User: An aspartate juts from a helix near the N terminus of my target, a transglycosylase SLT domain-containing protein from Alphaproteobacteria. What makes a better minibinder for the surface around it?

Target: MPAWNPHDLTIQFNRAKTYNWLAAFQKAATDYGFPMEVLLGVASRETNMNNIVGDGGHGYGIMQIDDRSFADWCHSGQWKDVAAGIDKGAFVLNQKRQQVIDGQGKNLQVGGVSFQGVANLDPHDLLRISIAAYNSGLWAYCSFSQGLDPDARTTGHDYSMDTLKRAEILKSLLA

Starting binder: MSKFLKELKEVYKKKSDHFIPEFKEEYEEILKELEKSGGNDKELKKQFQEKMGMPAERFLKMMGIR

Modelled complex:
Amino acid sequence: MPAWNPHDLTIQFNRAKTYNWLAAFQKAATDYGFPMEVLLGVASRETNMNNIVGDGGHGYGIMQIDDRSFADWCHSGQWKDVAAGIDKGAFVLNQKRQQVIDGQGKNLQVGGVSFQGVANLDPHDLLRISIAAYNSGLWAYCSFSQGLDPDARTTGHDYSMDTLKRAEILKSLLA
Amino acid sequence: MSKFLKELKEVYKKKSDHFIPEFKEEYEEILKELEKSGGNDKELKKQFQEKMGMPAERFLKMMGIR
Repeated sequence: MPAWNPHDLTIQFNRAKTYNWLAAFQKAATDYGFPMEVLLGVASRETNMNNIVGDGGHGYGIMQIDDRSFADWCHSGQWKDVAAGIDKGAFVLNQKRQQVIDGQGKNLQVGGVSFQGVANLDPHDLLRISIAAYNSGLWAYCSFSQGLDPDARTTGHDYSMDTLKRAEILKSLLA
Repeated sequence: MSKFLKELKEVYKKKSDHFIPEFKEEYEEILKELEKSGGNDKELKKQFQEKMGMPAERFLKMMGIR
């Protein structure tokens, strides 16, 4: 995944502040039960805090909402409402987290591969798997169950780790 | 005109109707500043990242130019 430097994150944070997106991140964080900086980190990783759509891509808006899962929402232009896109992204991250929670100790499948969901995940592992699953779906949990890093099958092999590094810097800017 | 500046102008021509107003204004200002600077591609890409907070190559890939 693309390199970043601390100045890039300052510019990204200042964009969110200038356009009054921080309130939307805080509301979504409260509504779905995430640290605000985690949601900021996802937006930073996905779009560098830019509300855009890539050509030929399936990702829409600041949180890169998947048009295969939310076709009507994406294609009707609702992603242009940045606060709505932030909320939808947090909803998706929570869906991924809930899939991991519900999958603990159960037989699961992804892409024709069967795996056993790891029970009794500590909060850090749960968060990392959830963030990695935002990118790669249940492959993140499958990788973790195989003794691999949850990011092993993510874009750049570093999705959740990089997101959390961004989150730490963005948290320091919230002060 | 540099190749990078031509690519950024092509993005504007093809995609700016899909930009939200805030991004459109920011992008237009960045184009003006880069054009005024007169730099080569390497210098302009560095300036783009410093202003946008996003690597130039990532942006061009996301916009379908690369």

Model: Every structure and outcome here is predicted, with no binding measurements behind it. Each mutant is built on the working design, the best so far, and compared with it.

User: What does K15T/F23V/M54L/G64N do?

Model: It comes out behind in the prediction. The edits remove binder K15's salt bridge to target D55 and alter F23 and M54, which rest against target N50/I52 and N48, respectively. The mutant cannot be placed reliably, and no single edit can be blamed.

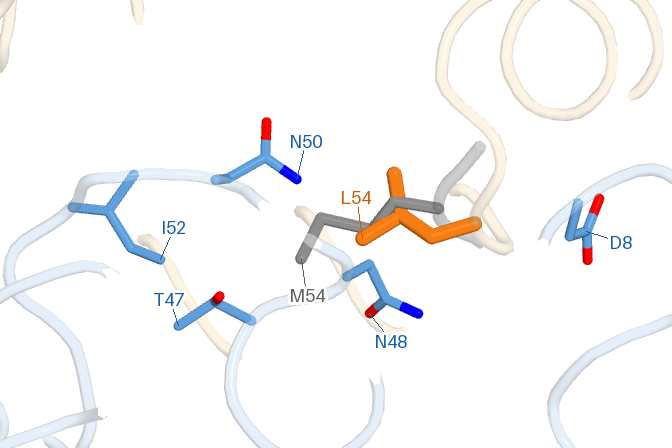
M54L near target T47, N48 and N50, with the old side chain gray, the new one orange and target residues blue. Throughout, dashed lines are the polar contacts of just the one model drawn; the text counts only contacts that most of the models share.

User: And Q49R?

Model: Predicted affinity is higher. In binder helix 3, the glutamine's hydrogen bond to target D8 becomes a salt bridge. Pairing the charges probably outweighs the contacts lost by binder F23 and M52. Q49R enters the working design.

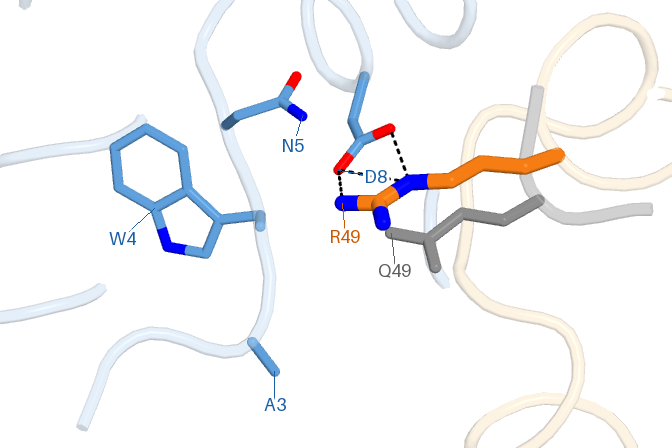
Q49R beside target A3, N5 and D8.

User: What about P55I?

Model: Computed binding goes down sharply, and no dependable pose emerges. This binder loop proline only grazes target A3, so contacts don't explain the drop. Its ring may hold the loop in shape.

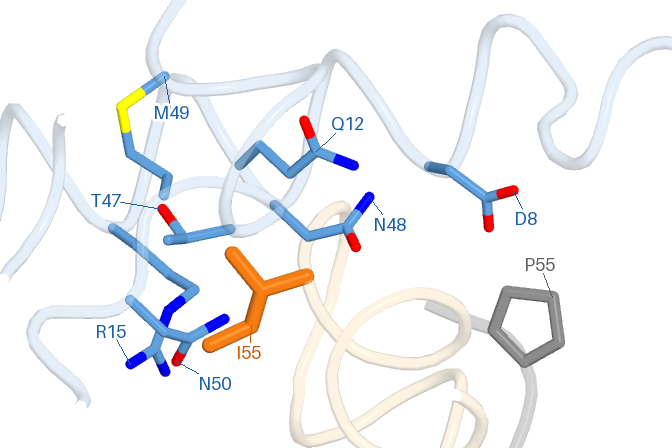
P55I overlaid on the earlier pose, near target D8, T47 and N48.

User: How does R58K fare?

Model: The modelled interaction gets stronger. From binder helix 4, lysine keeps arginine's hydrogen bonds to target N48 and the R45 backbone, and also nestles against N48. Binder F23, M52 and M54 gain contacts, though M62 leaves target T47. The slimmer cation may fit better, and it is kept.

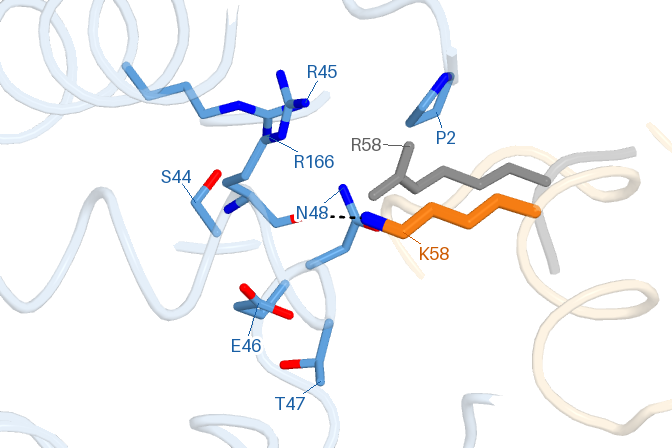
R58K with target R45, E46 and N48.

User: What happens with E25K/Q47I/R49Q/K51R?

Model: Predicted affinity is about the same, so the working design stands. Binder position 49 returns to hydrogen bonding with target D8, 51 still only brushes target I11 and R15, and 25 and 47 make no lasting contact. Either the other edits offset the lost salt bridge, or it matters less here.

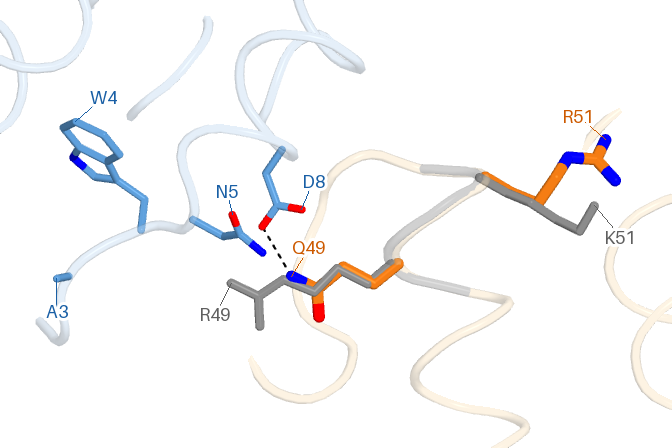
R49Q and K51R, shown with target A3, N5 and D8.

User: And I20F/E22A/R49Y/M52F?

Model: The predicted effect is strongly negative. Binder residue 20 leaves target W79 and K80 for Y19, W21 and N51. Binder Y49 hydrogen bonds to target D8 without pairing charges, and binder E50 loses its bond to target H7. The added rings may shift the fit, though their effects can't be separated.

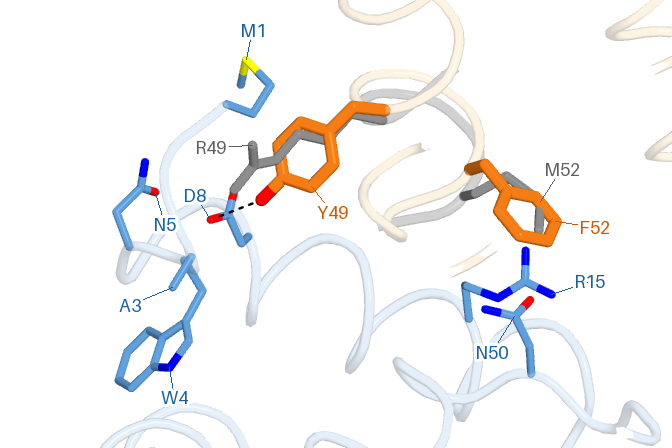
R49Y and M52F with target D8, R15 and N50.

User: What does M54A give?

Model: A much weaker modelled interaction. The binder's loop methionine lies against target T47, N48 and N50, whereas the mutant has no trustworthy placement. Alanine is probably too short to cover that patch.

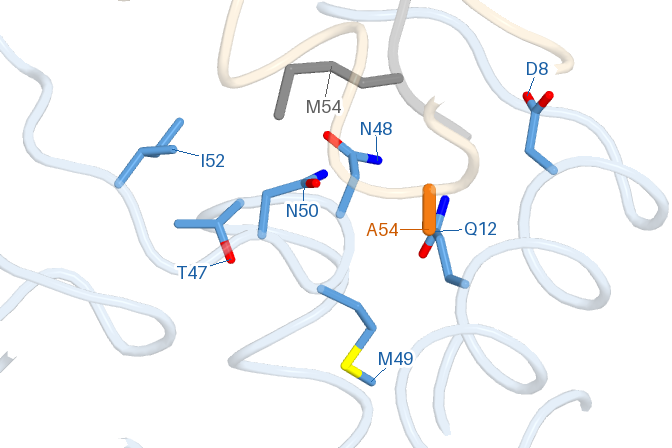
M54A superimposed on the earlier pose, by target T47, N48 and N50.

User: How about Q47L/R49Q/P55T?

Model: It comes out far behind in the prediction. The salt bridge to target D8 goes, as do binder E50's bond to target H7 and binder M54's contact with target N50. Since R49Q is tolerated in another combination, losing the proline is a plausible but unproven cause.

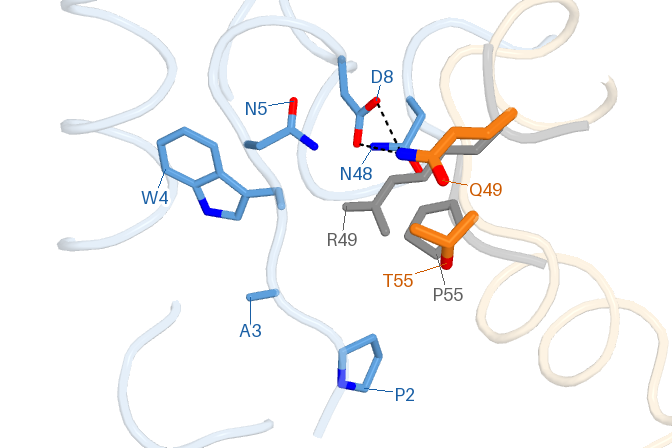
R49Q and P55T near target A3, D8 and N48.

User: And M54Y/K58D/M62E?

Model: Predicted affinity is lower. Binder Y54 and E62 still reach the target, but D58 loses lysine's bonds to target R45 and N48. Aspartate is short and cannot donate a hydrogen bond to a backbone carbonyl, which may contribute.

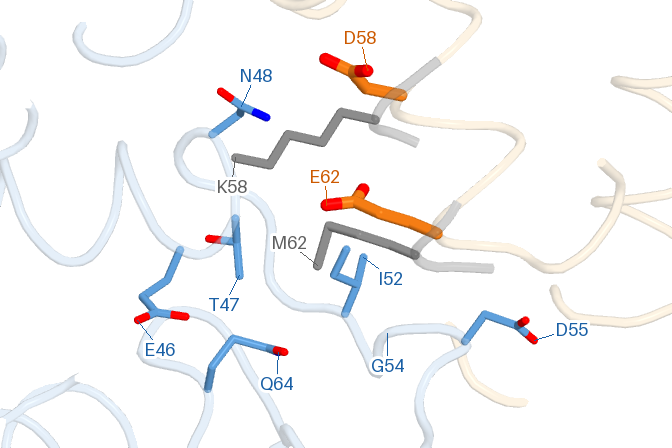
M62E and K58D with target N48, I52 and D55.

User: What does I20V do?

Model: Computed binding goes up. In this binder loop, valine sits against target W79 and K80 just as isoleucine does, so the contacts leave the gain unexplained. The working design takes V20.

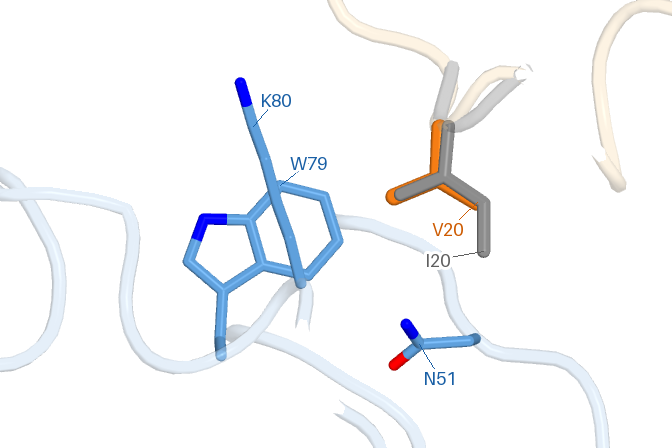
I20V beside target N51, W79 and K80.

User: What about K51H/M63Q/I65M?

Model: The predicted effect is positive, and all three carry forward. Binder residue 63, in helix 4, trades packing against target I52 for a hydrogen bond to the target's V53 backbone, which suits glutamine's amide. Binder G53 and F59 gain contacts with target N48 and I52, respectively. The other edited residues hardly meet the target, but Q63's share isn't isolated.

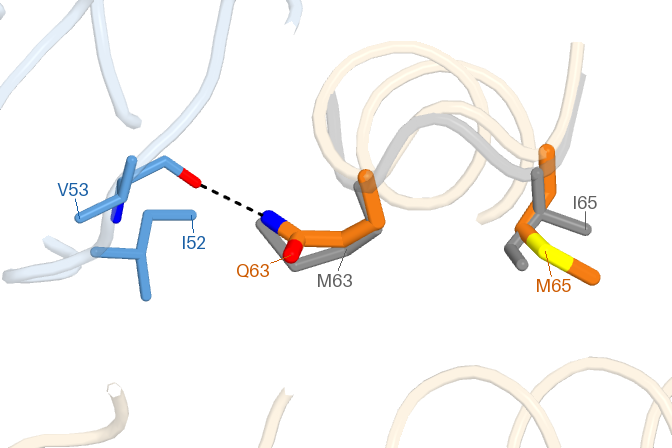
M63Q and I65M with target I52 and V53.

User: How does E26P/M54E/P55I/K58R fare?

Model: Predicted affinity is far lower, with no reliable pose. Binder E26 gives up its salt bridge to target R15, and proline may distort helix 2. The mutant also puts a charge at a packing position, 54, and makes swaps at 55 and 58 that single edits already argue against.

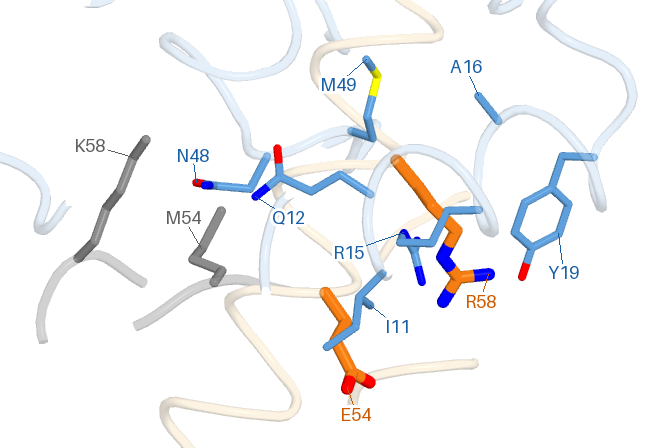
K58R and M54E overlaid on the earlier pose, near target Q12, R15 and N48.

User: And H18N/R49I/M52R?

Model: The modelled interaction gets much weaker, and the binder's placement becomes uncertain. Isoleucine cannot pair with target D8. Binder M52 lies against target N50, and an arginine there might be repelled by target R15. Binder H18 only skims target W79, but no edit is tested alone.

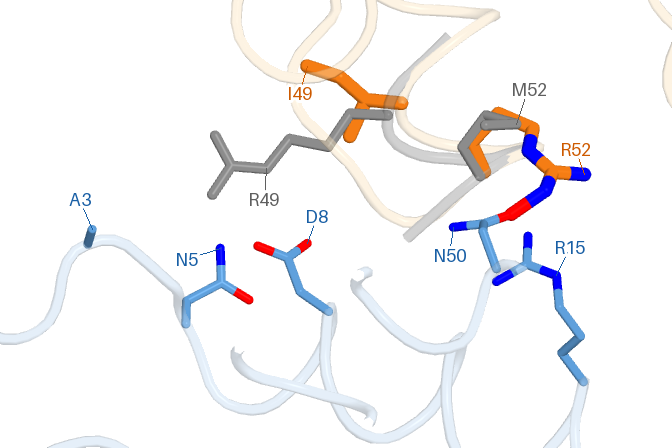
M52R and R49I with target D8, R15 and N50.

User: What happens with E25K/L34I/Q47I/R49K?

Model: It comes out ahead in the prediction and becomes the working design. Binder K49 keeps the salt bridge to target D8, while the other edited residues have no stable target contact. Binder M52 gains a backbone hydrogen bond to target R15, though binder M54 and F59 lose some packing. These contacts don't reveal which edit helps.

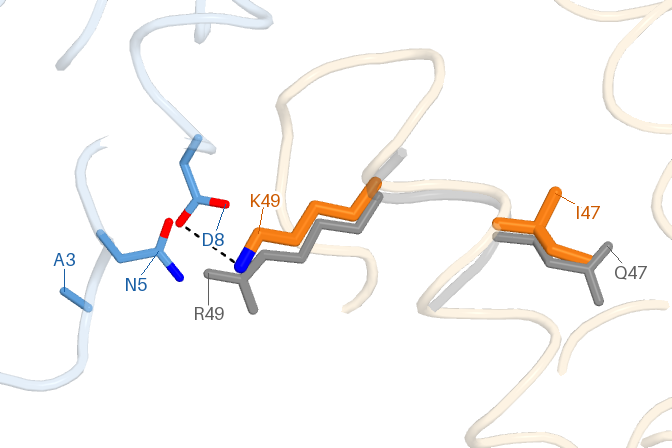
R49K and Q47I, shown with target A3, N5 and D8.

User: How about G53Y/M54Y/K58W/F59L?

Model: Computed binding goes down steeply, leaving no credible pose. Binder G53 makes backbone hydrogen bonds with target Q12 and N48, and binder M54 and K58 also meet N48. Three large rings probably crowd this junction.

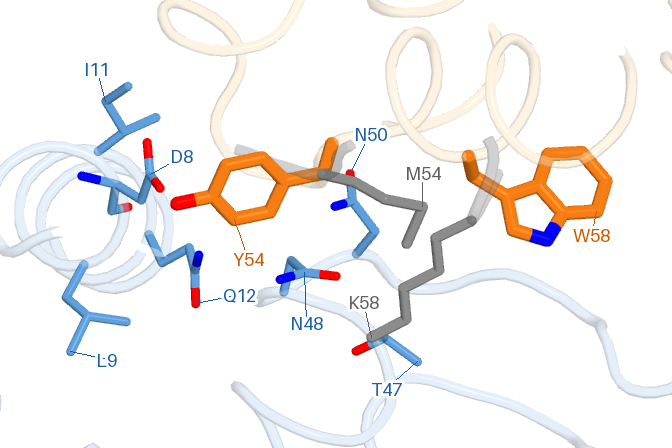
M54Y and K58W superimposed on the earlier pose, near target Q12, T47 and N48.

User: And M54F?

Model: Predicted affinity is much lower. Phenylalanine keeps methionine's contacts with target T47 and N48 and adds N50 and I52. However, binder H51 and M52 lose their backbone bonds to target R15, and binder K58 loses its bond to target N48. The rigid ring seems to gain packing at the cost of its neighbours' hydrogen bonds.

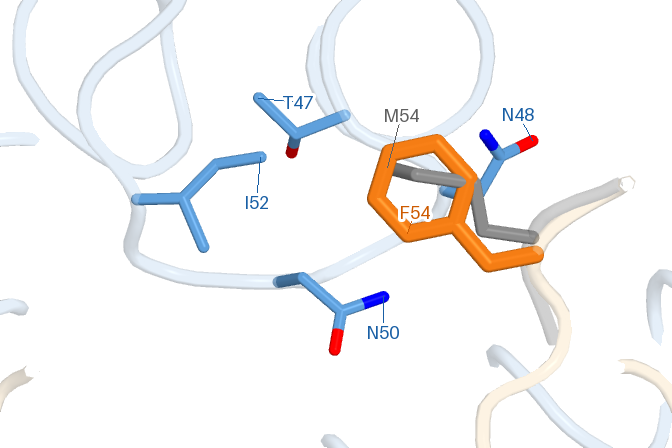
M54F among target T47, N48, N50 and I52.

User: Which design is best overall?

Model: The one carrying I20V/E25K/L34I/Q47I/Q49K/K51H/R58K/M63Q/I65M, which comes out far ahead of the start in the prediction and has a confidently modelled interface.

Its sequence: MSKFLKELKEVYKKKSDHFVPEFKKEYEEILKEIEKSGGNDKELKKIFKEHMGMPAEKFLKMQGMR

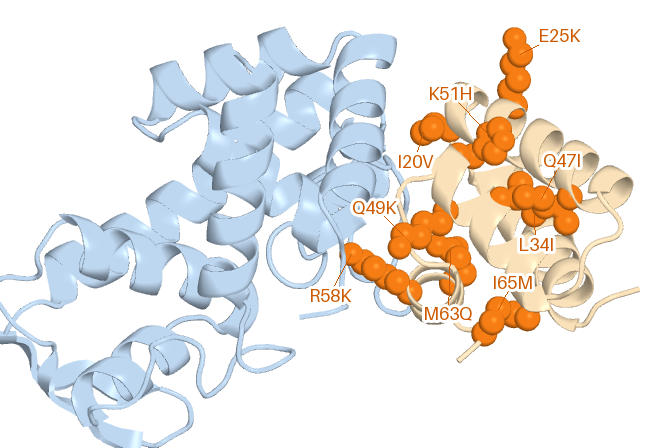
The whole final complex, with the target pale blue, the binder pale orange and side chains that differ from the start as orange spheres.

User: So what does this target want from a binder?

Model: The predictions favor a close fit around target T47 and N48, supplied by the binder's G53, M54 and P55 loop. Single edits support flexible methionine at 54, proline at 55, and lysine over arginine at 58, where it bonds to target N48 and the R45 backbone. They also support valine at binder 20, against target W79 and K80.

Opposite target D8, the predictions lean toward lysine or arginine at binder 49, although glutamine holds level in one combination. Less directly tested are the binder's acidic E26 and E50, facing target R15 and H7, its hydrophobic F23 and M62 on target I52, and its Q63 at the target's V53 backbone.

To preserve predicted binding, avoid alanine or an aromatic ring at binder 54, and avoid replacing P55. Combined edits also caution against an acidic or aromatic residue at 58 and against added bulk that disturbs the surrounding hydrogen bonds.